# Fitting an antibody to the loops of Protein yippee-like 1

How does an antibody grip a surface where greasy side chains sit among charges and exposed backbone? This site on Protein yippee-like 1, made mostly of loops, poses that problem. Covering a leucine is usually favorable, but covering a polar neighbor strips away water whose hydrogen bonds then need replacing.

Target sequence: MVKMTKSKTFQAYLPHCHRTYSCIHCRAHLANHDELISKSFQGSQGRAYLFNSVVNVGCGPAEERVLLTGLHAVADIYCENCKTTLGWKYEHAFESSQKYKEGKFIIELAHMIKDNGW

Starting antibody Fv: VH: EVQLVQSGAEVKKPGSSVKVSCKASGGNFRRSKISWVRQAPGQGLEWMGAILVMFDVTNYAQKFQGRVTITADESTSTAYMELSSLRSEDTAVYYCARSEISEDFIEYWGQGTLVTVSS VL: NFMLTQPHSVSESPGKTVTISCTRSSGSITDNDVQWYQQRPGSAPTTVIYEDDERPSGVPDRFSGSIDSSSNSASLTISGLKTEDEADYYCQSDVPDTIIMIFGGGTKLTVL

Here is the predicted structure of the unmutated complex.
Amino acid sequence: MVKMTKSKTFQAYLPHCHRTYSCIHCRAHLANHDELISKSFQGSQGRAYLFNSVVNVGCGPAEERVLLTGLHAVADIYCENCKTTLGWKYEHAFESSQKYKEGKFIIELAHMIKDNGW
Amino acid sequence: EVQLVQSGAEVKKPGSSVKVSCKASGGNFRRSKISWVRQAPGQGLEWMGAILVMFDVTNYAQKFQGRVTITADESTSTAYMELSSLRSEDTAVYYCARSEISEDFIEYWGQGTLVTVSS
Amino acid sequence: NFMLTQPHSVSESPGKTVTISCTRSSGSITDNDVQWYQQRPGSAPTTVIYEDDERPSGVPDRFSGSIDSSSNSASLTISGLKTEDEADYYCQSDVPDTIIMIFGGGTKLTVL
């Protein structure tokens, strides 16, 4: 009788609630806090977080953009459930010092909330 | 609780290299960002570079690019900083410092390693 | 990149309050969190404020941090000054979208 989306009234078998971030608009799960790489990013709507992996996210086409740290190929990302814009995925980084971002996801804080496990 | 223990003081000649070690105990070394920060006598803190251990990814301050190499060995929970082509102005205390990979603040500092470069 | 500018030194009497400023030269102080580190003579630094105004466990509540967007600065405020507060204090913030840290030049606090 234990669920991964633990309620405060549950109790005794597996407390495996991850600290999660969810879409602010529809509450779909987007990311686990354990996948957070950095809080030091910026998007058009303010601060953004860099994640190693995300769930329930769709990607648009990759486009080259000049970002604060140089030229990158990025694809906009959207909540799969409600289609709201979330941020972008780094497809390619042209500077070698930036390549750790490749395959990683930016979600702007304006588009997510802390949901389960906090 | 995390502790960072650095290798002992070194005296070096100009033109040589130094490699300082930083052994971590406690915590999850793989989920560490290890930064190297130096402090010349009577001066402030100067960031040299960092490594994201789980990704084996480094970034260096422009001032040190080409002279500094930062590495980590997960099997021994030890980070290393090597600085080459030493000059007298490289005389400083060198600190290693640990952050959780996702955080932008330092949680734990090593005790510091004095490197003296005699002219 | 940007600079973080701090006064060289400040002094105040025991029991009083001191404020140490940290002014960011370009971009907004609100773009990244500001940390404060205390370094007593002969010792490694320790963190006294993170995320603008949060205190690590064990740091007394007489230490507080704040942000002033209009002056593009952060401040460390220490109330009820004690002689053990005599130290160098450094602010720090990251370069946006990087793992590069910028430190302020440091402020020597003297408790008279």
């Amino acid at each position: 009788m234990v669920k991964m989306t633990k309620s405060k009234t549950f109790q005794a078998y597996l407390p495996h609630c991850h600290r999660t971030y969810s879409c602010i608009h529809c509450r779909a799960h987007l990311a686990n806090h354990d996948e957070l790489i950095s809080k030091s990013f910026q998007g058009s709507q303010g601060r953004a977080y860099l994640f190693n992996s995300v769930v329930n996210v769709g990607c648009g086409p990759a486009e080259e953009r000049v970002l604060l740290t140089g030229l990158h190929a990025v694809a906009d990302i959207y909540c799969e459930n409600c289609k709201t814009t979330l941020g972008w995925k780094y497809e390619h980084a042209f500077e070698s010092s930036q390549k750790y971002k490749e395959g990683k996801f930016i979600i702007e804080l304006a588009h997510m909330i802390k949901d389960n496990g906090w | 609780e995390v502790q960072l223990v650095q290798s002992g003081a070194e005296v070096k000649k100009p033109g040589s290299s130094v490699k300082v070690s930083c052994k971590a105990s406690g915590g999850n070394f793989r989920r560490s960002k290890i930064s190297w920060v130096r402090q010349a006598p009577g001066q402030g803190l100067e960031w040299m570079g960092a490594i994201l251990v789980m990704f084996d990814v480094t970034n260096y301050a422009q001032k040190f690019q080409g002279r500094v190499t930062i590495t980590a060995d997960e099997s021994t929970s030890t980070a290393y900083m090597e600085l080459s082509s030493l000059r007298s102005e490289d005389t400083a205390v060198y600190y290693c410092a640990r952050s959780e990979i996702s955080e932008d603040f330092i949680e734990y500092w090593g005790q510091g390693t004095l490197v003296t470069v005699s002219s | 990149n940007f600079m973080l500018t701090q006064p060289h030194s400040v002094s105040e009497s025991p029991g009083k309050t001191v404020t140490i400023s940290c002014t960011r030269s370009s971009g907004s102080i609100t773009d990244n969190d500001v940390q404060w580190y205390q370094q007593r003579p002969g010792s490694a630094p320790t963190t006294v404020i993170y995320e603008d105004d949060e205190r690590p466990s064990g740091v007394p509540d007489r230490f507080s941090g704040s942000i002033d967007s209009s002056s593009n600065s952060a401040s460390l405020t220490i109330s009820g000054l004690k002689t053990e507060d005599e130290a160098d204090y450094y602010c720090q913030s990251d370069v946006p979208d990087t793992i590069i840290m910028i430190f302020g030049g440091g402020t020597k606090l003297t408790v008279l």

Every structure and binding outcome here is computed, and none has been measured. HC and LC mark the antibody's heavy and light chains, numbered sequentially along each chain rather than by an antibody scheme. Each variant is made from the best design so far and compared with it.

## 1. HC I101Y

Predicted binding remains comparable after HC I101Y. In CDR-H3, isoleucine only grazes target L36 and I37. Tyrosine rests against both and adds a hydrogen bond to the backbone of target D34. The fuller contact brings no clear benefit, and the starting design stays.

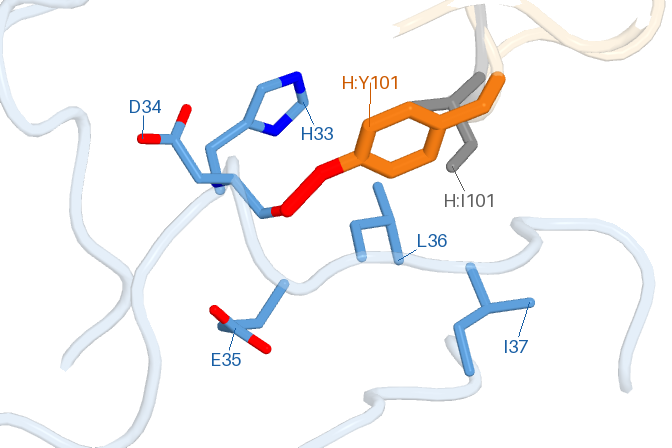
HC I101Y beside target H33 through I37, with the old binder overlaid on the new pose, the old side chain gray, the new one orange and target residues blue. In every panel, a dashed line is a polar contact in that particular model; the text counts only contacts that most of the models share.

## 2. HC E103W and LC D97S

Combining HC E103W with LC D97S is likely a wash. The CDR-H3 glutamate gives up its salt bridge to target K39, and tryptophan merely brushes target Q11 and Y13.

In CDR-L3, serine preserves what aspartate does: it lies against target F41 and hydrogen-bonds with S40, Q42 and K101. The S40 and K101 bonds use the antibody's backbone, which may explain the tolerance. Neither mutation is kept.

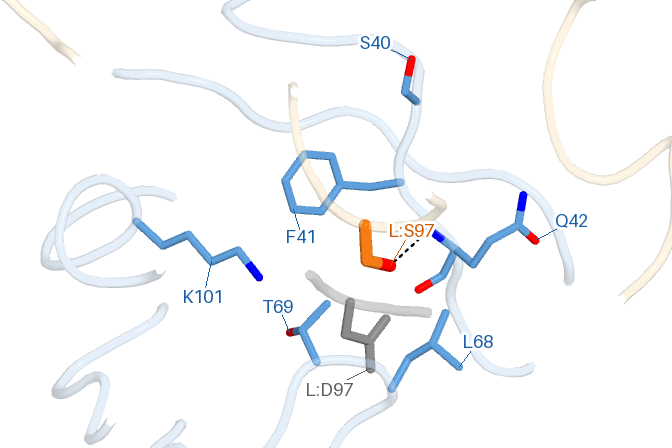
LC D97S among target S40, F41, Q42, L68, T69 and K101.

## 3. LC D31Q

It would seem that LC D31Q leaves predicted affinity where it was. Either residue at this CDR-L1 position touches target Q42 and bonds to it through the antibody's backbone. Glutamine adds a backbone hydrogen bond to target R47, but the variant is not carried forward.

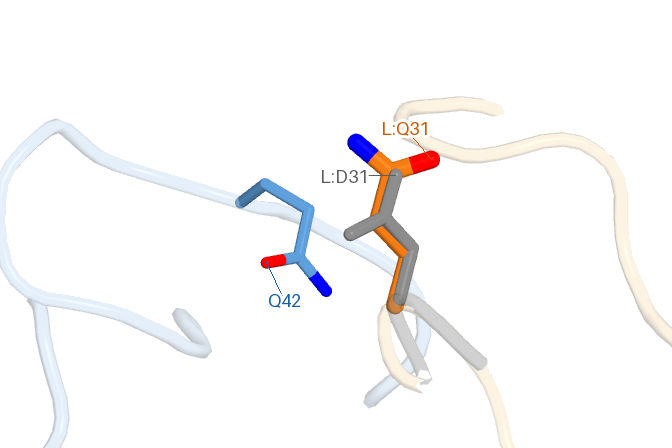
LC D31Q beside target Q42, with the old binder overlaid on the new pose.

## 4. HC R31T

With HC R31T, modelled binding stays put. The CDR-H1 arginine donates a hydrogen bond to the backbone of target D34, while the shorter threonine finds no lasting partner. That bond appears dispensable, though arginine remains in the design.

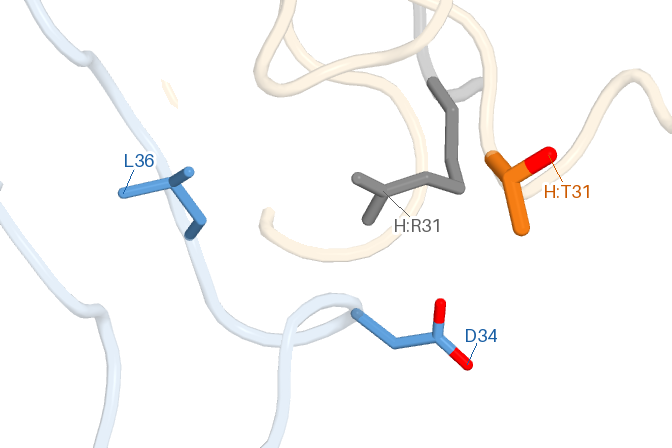
HC R31T near target D34 and L36.

## 5. LC D33Y

Computed binding is comparable after LC D33Y. This CDR-L1 position trades a salt bridge with target R47 for tyrosine lying against the same arginine. Aromatic rings often associate well with arginine, so one interaction may compensate for the other. The aspartate stays.

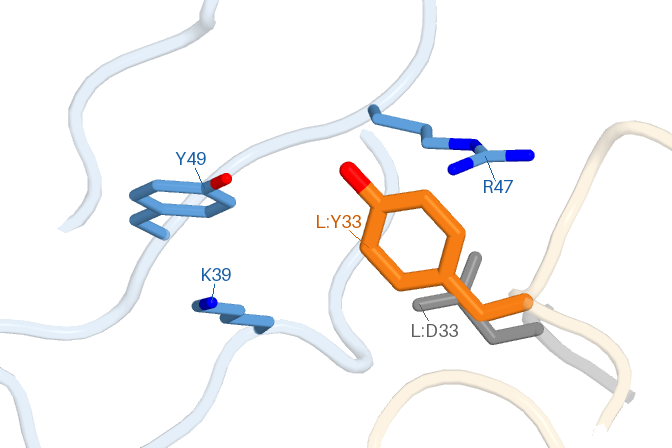
LC D33Y with target K39, R47 and Y49.

## 6. HC E103Y and LC D33Y

Pairing HC E103Y with LC D33Y is predicted to be a wash. The salt bridges these positions make to target K39 and R47 disappear. HC Y103 has no stable contact, while LC Y33 both leans on R47 and hydrogen-bonds to it. Salt bridges can be worth little once the cost of shedding water is paid, which may apply here. The pair is set aside.

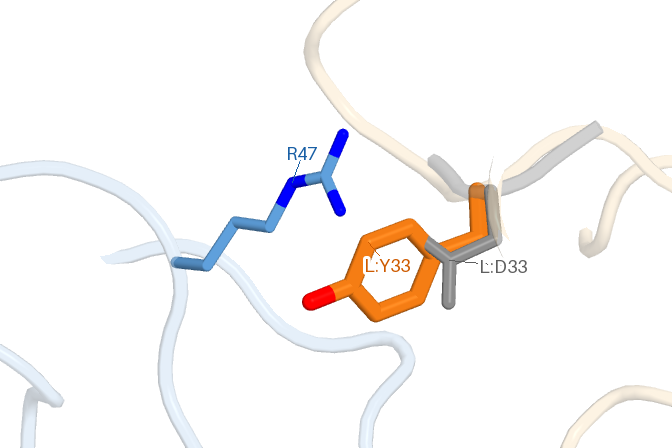
LC D33Y beside target R47.

## 7. HC F55V

HC F55V seems to leave expected affinity unchanged. The CDR-H2 phenylalanine nestles against target I37, N52 and K104, whereas valine only skims N52. Elsewhere, HC R31 settles against target D34. The contacts do not make clear why losing the ring costs so little. Phenylalanine is retained.

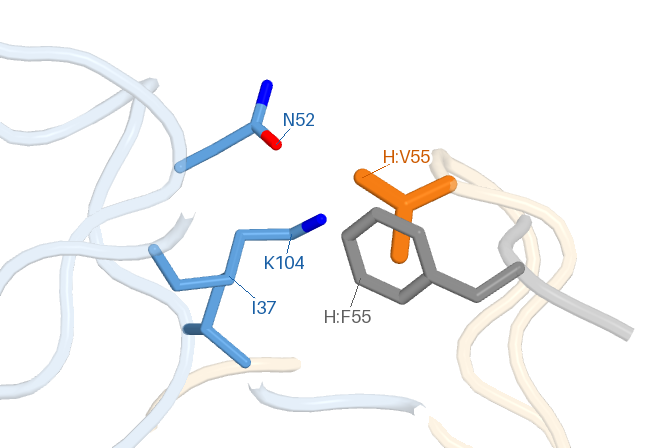
HC F55V among target I37, N52 and K104.

## 8. HC V57R and HC S102M

With HC V57R and HC S102M together, predicted binding goes down. In CDR-H2, arginine touches target Y100 as valine does. In CDR-H3, methionine extends serine's contact with target L36 to H33 and I37, and its backbone pairs with those of target I37 and K39.

More contact thus accompanies a poorer result. Added bulk or a poorly accommodated charge could be responsible, but the mutations cannot be judged separately. Both are dropped.

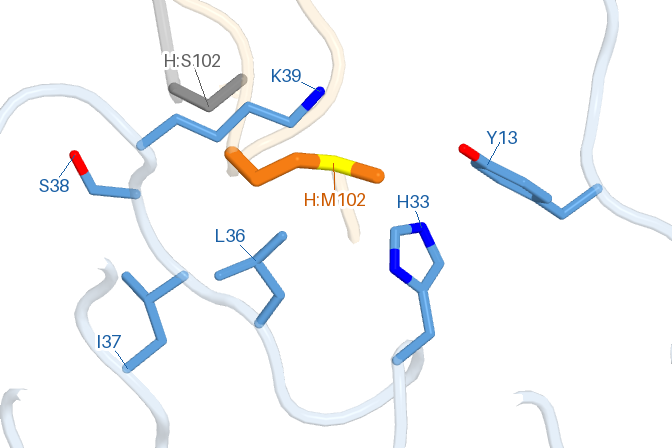
HC S102M with target Y13, H33 and L36 through K39.

## 9. HC I101Y and LC D33L

Modelled binding remains similar after HC I101Y plus LC D33L. This time tyrosine only grazes target L36, I37 and S38, much like isoleucine. Leucine replaces the salt bridge to target R47 with nonpolar contact. Meanwhile, HC R31 rests against target D34, and HC S102 touches and hydrogen-bonds to target H33.

Again, a charge at LC position 33 looks optional. The starting design is still the best so far.

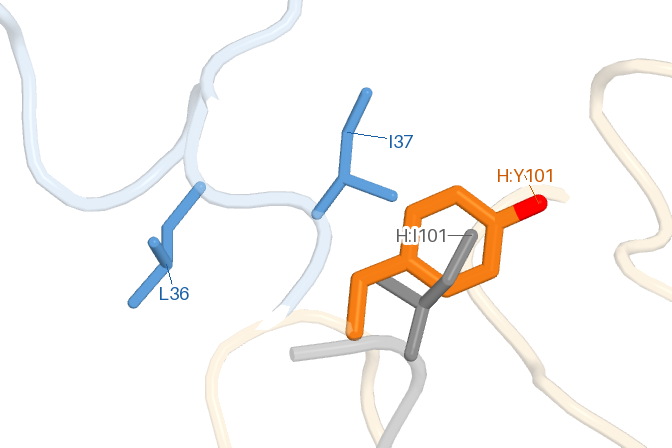
HC I101Y beside target L36 and I37.

## 10. HC D104T and LC D94N

HC D104T with LC D94N is likely an improvement. In CDR-H3, threonine has the same glancing contact with target S40 as aspartate. In CDR-L3, asparagine loses aspartate's hydrogen bond to S40 and holds no steady contact. The gains lie elsewhere: HC S102 pairs backbone to backbone with target K39, and LC D97 meets target L68.

Both mutations remove negative charge near S40, which might ease repulsion between the antibody's loops or lower the cost of burying them. Neither can be credited alone, and both are carried forward.

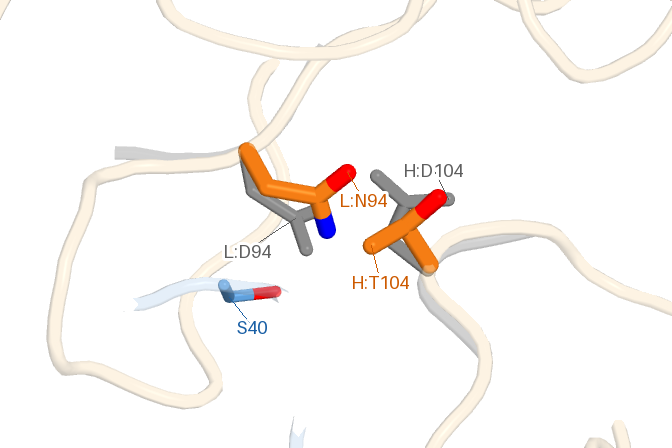
HC D104T and LC D94N around target S40, with the old binder overlaid on the new pose.

## 11. LC P96S

It would seem that LC P96S leaves predicted affinity higher. Proline and serine both sit against target Q42, and LC D31 regains the close contact with Q42 that it has in the starting design. Serine frees the backbone from proline's ring, perhaps letting CDR-L3 settle more comfortably. It joins the best design so far.

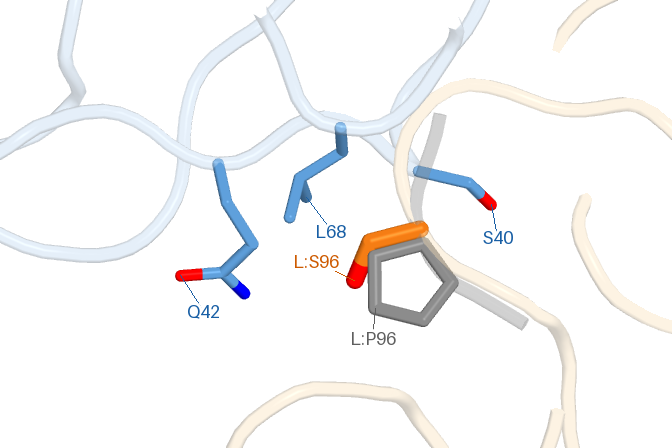
LC P96S with target S40, Q42 and L68.

## 12. LC D33E

With LC D33E, computed binding falls. Glutamate keeps the salt bridge to target R47, but LC D97 loses touch with target L68. Length alone is an unconvincing explanation, since tyrosine and leucine are tolerated in the earlier background. Perhaps maintaining the bridge with a longer side chain shifts the fit. Aspartate stays.

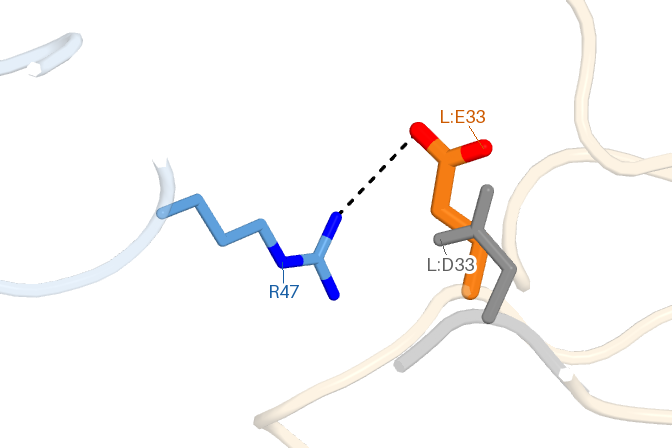
LC D33E beside target R47.

## 13. HC S102I

Predicted binding remains comparable after HC S102I. Both residues lie against target L36 and I37, but isoleucine exchanges the backbone hydrogen bond with target K39 for simple contact. The extra nonpolar surface may just offset the lost bond. Serine is retained.

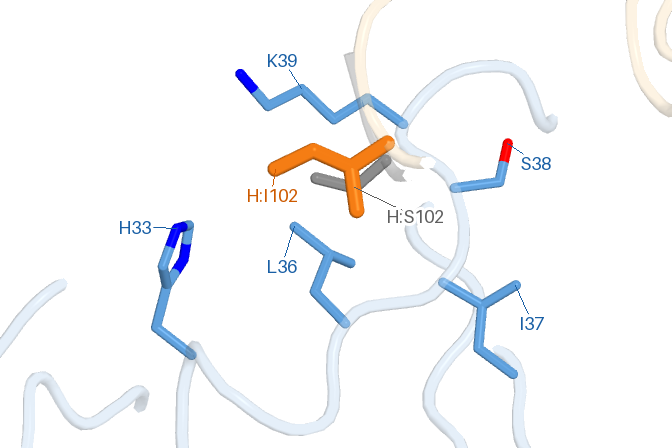
HC S102I with target H33 and L36 through K39.

## 14. LC D97R

LC D97R is likely a setback. Arginine preserves the hydrogen bonds with target S40, Q42 and K101 and the contact with F41, but no longer meets L68. Next door, LC S96 switches from resting against target Q42 to hydrogen-bonding with it.

A long, positive side chain may be unwelcome near target K101, an inference consistent with the earlier tolerance of small, neutral serine. The mutation is dropped.

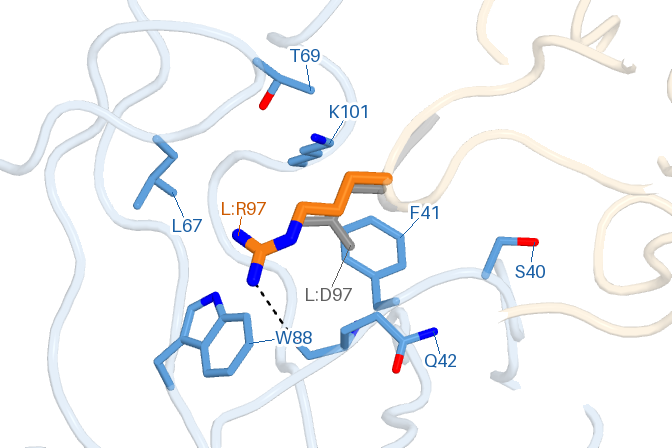
LC D97R among target S40, F41, Q42, L67, T69, W88 and K101.

## 15. HC V57A

HC V57A appears to leave expected affinity higher. Alanine touches target Y100 just as valine does, so the contacts alone do not explain the gain. A methyl group may let CDR-H2 sit more easily against the ring, which would also fit the poorer result of the pair containing HC V57R. Alanine is kept.

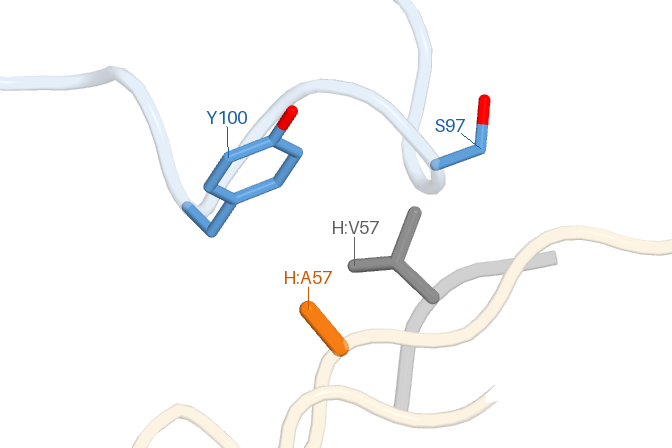
HC V57A beside target S97 and Y100.

## The resulting design

The best design overall carries HC V57A, HC D104T, LC D94N and LC P96S. It is predicted to bind far better than the starting antibody, and its interface is modelled with confidence.

Final sequence: VH: EVQLVQSGAEVKKPGSSVKVSCKASGGNFRRSKISWVRQAPGQGLEWMGAILVMFDATNYAQKFQGRVTITADESTSTAYMELSSLRSEDTAVYYCARSEISETFIEYWGQGTLVTVSS VL: NFMLTQPHSVSESPGKTVTISCTRSSGSITDNDVQWYQQRPGSAPTTVIYEDDERPSGVPDRFSGSIDSSSNSASLTISGLKTEDEADYYCQSNVSDTIIMIFGGGTKLTVL

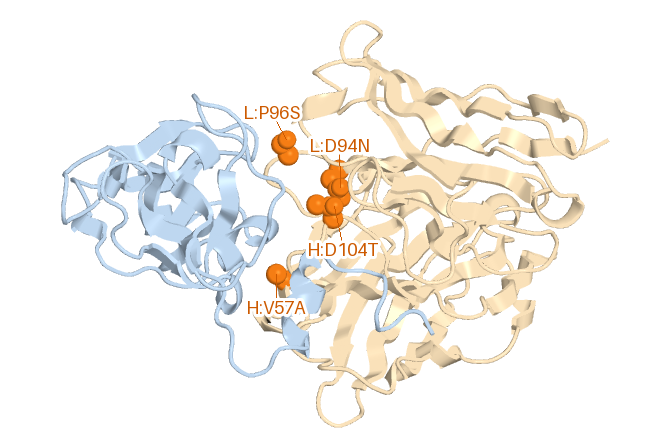
The whole final complex, with the target pale blue, the antibody pale orange and side chains that differ from the start as orange spheres.

## What this target wants from a binder

The predictions favor a light chain fitted closely to target S40 through Q42. LC D97 supplies hydrogen bonds that rely heavily on backbone, while LC D31 and S96 meet Q42. Serine is preferred to proline at LC 96, and a short side chain suits LC 97, where arginine is best avoided. Near target S40, the neutral pair HC T104 and LC N94 is favored over two aspartates.

The heavy chain covers the nonpolar surface. HC L52, F55 and A57 gather around target Y100, and HC F55, I101 and S102 cover the patch formed by target L36 and I37. A small side chain is favored at HC 57, while extra bulk at HC 101 or 102 brings no predicted gain.

Target K39 pairs with HC E103 and LC E51, and target R47 with LC D33 and the backbone of LC T30. The charges at HC 103 and LC 33 appear replaceable, although glutamate is disfavored at the latter. HC L52, LC T30 and LC E51 are never varied, so their preferences remain open.

Chasing individual contacts is a poor guide here. The final model lacks both the contact between LC D97 and target L68 and the backbone bond between HC S102 and target K39, so neither looks essential. Overall, the predictions favor compact side chains and less negative charge near target S40 over added bulk.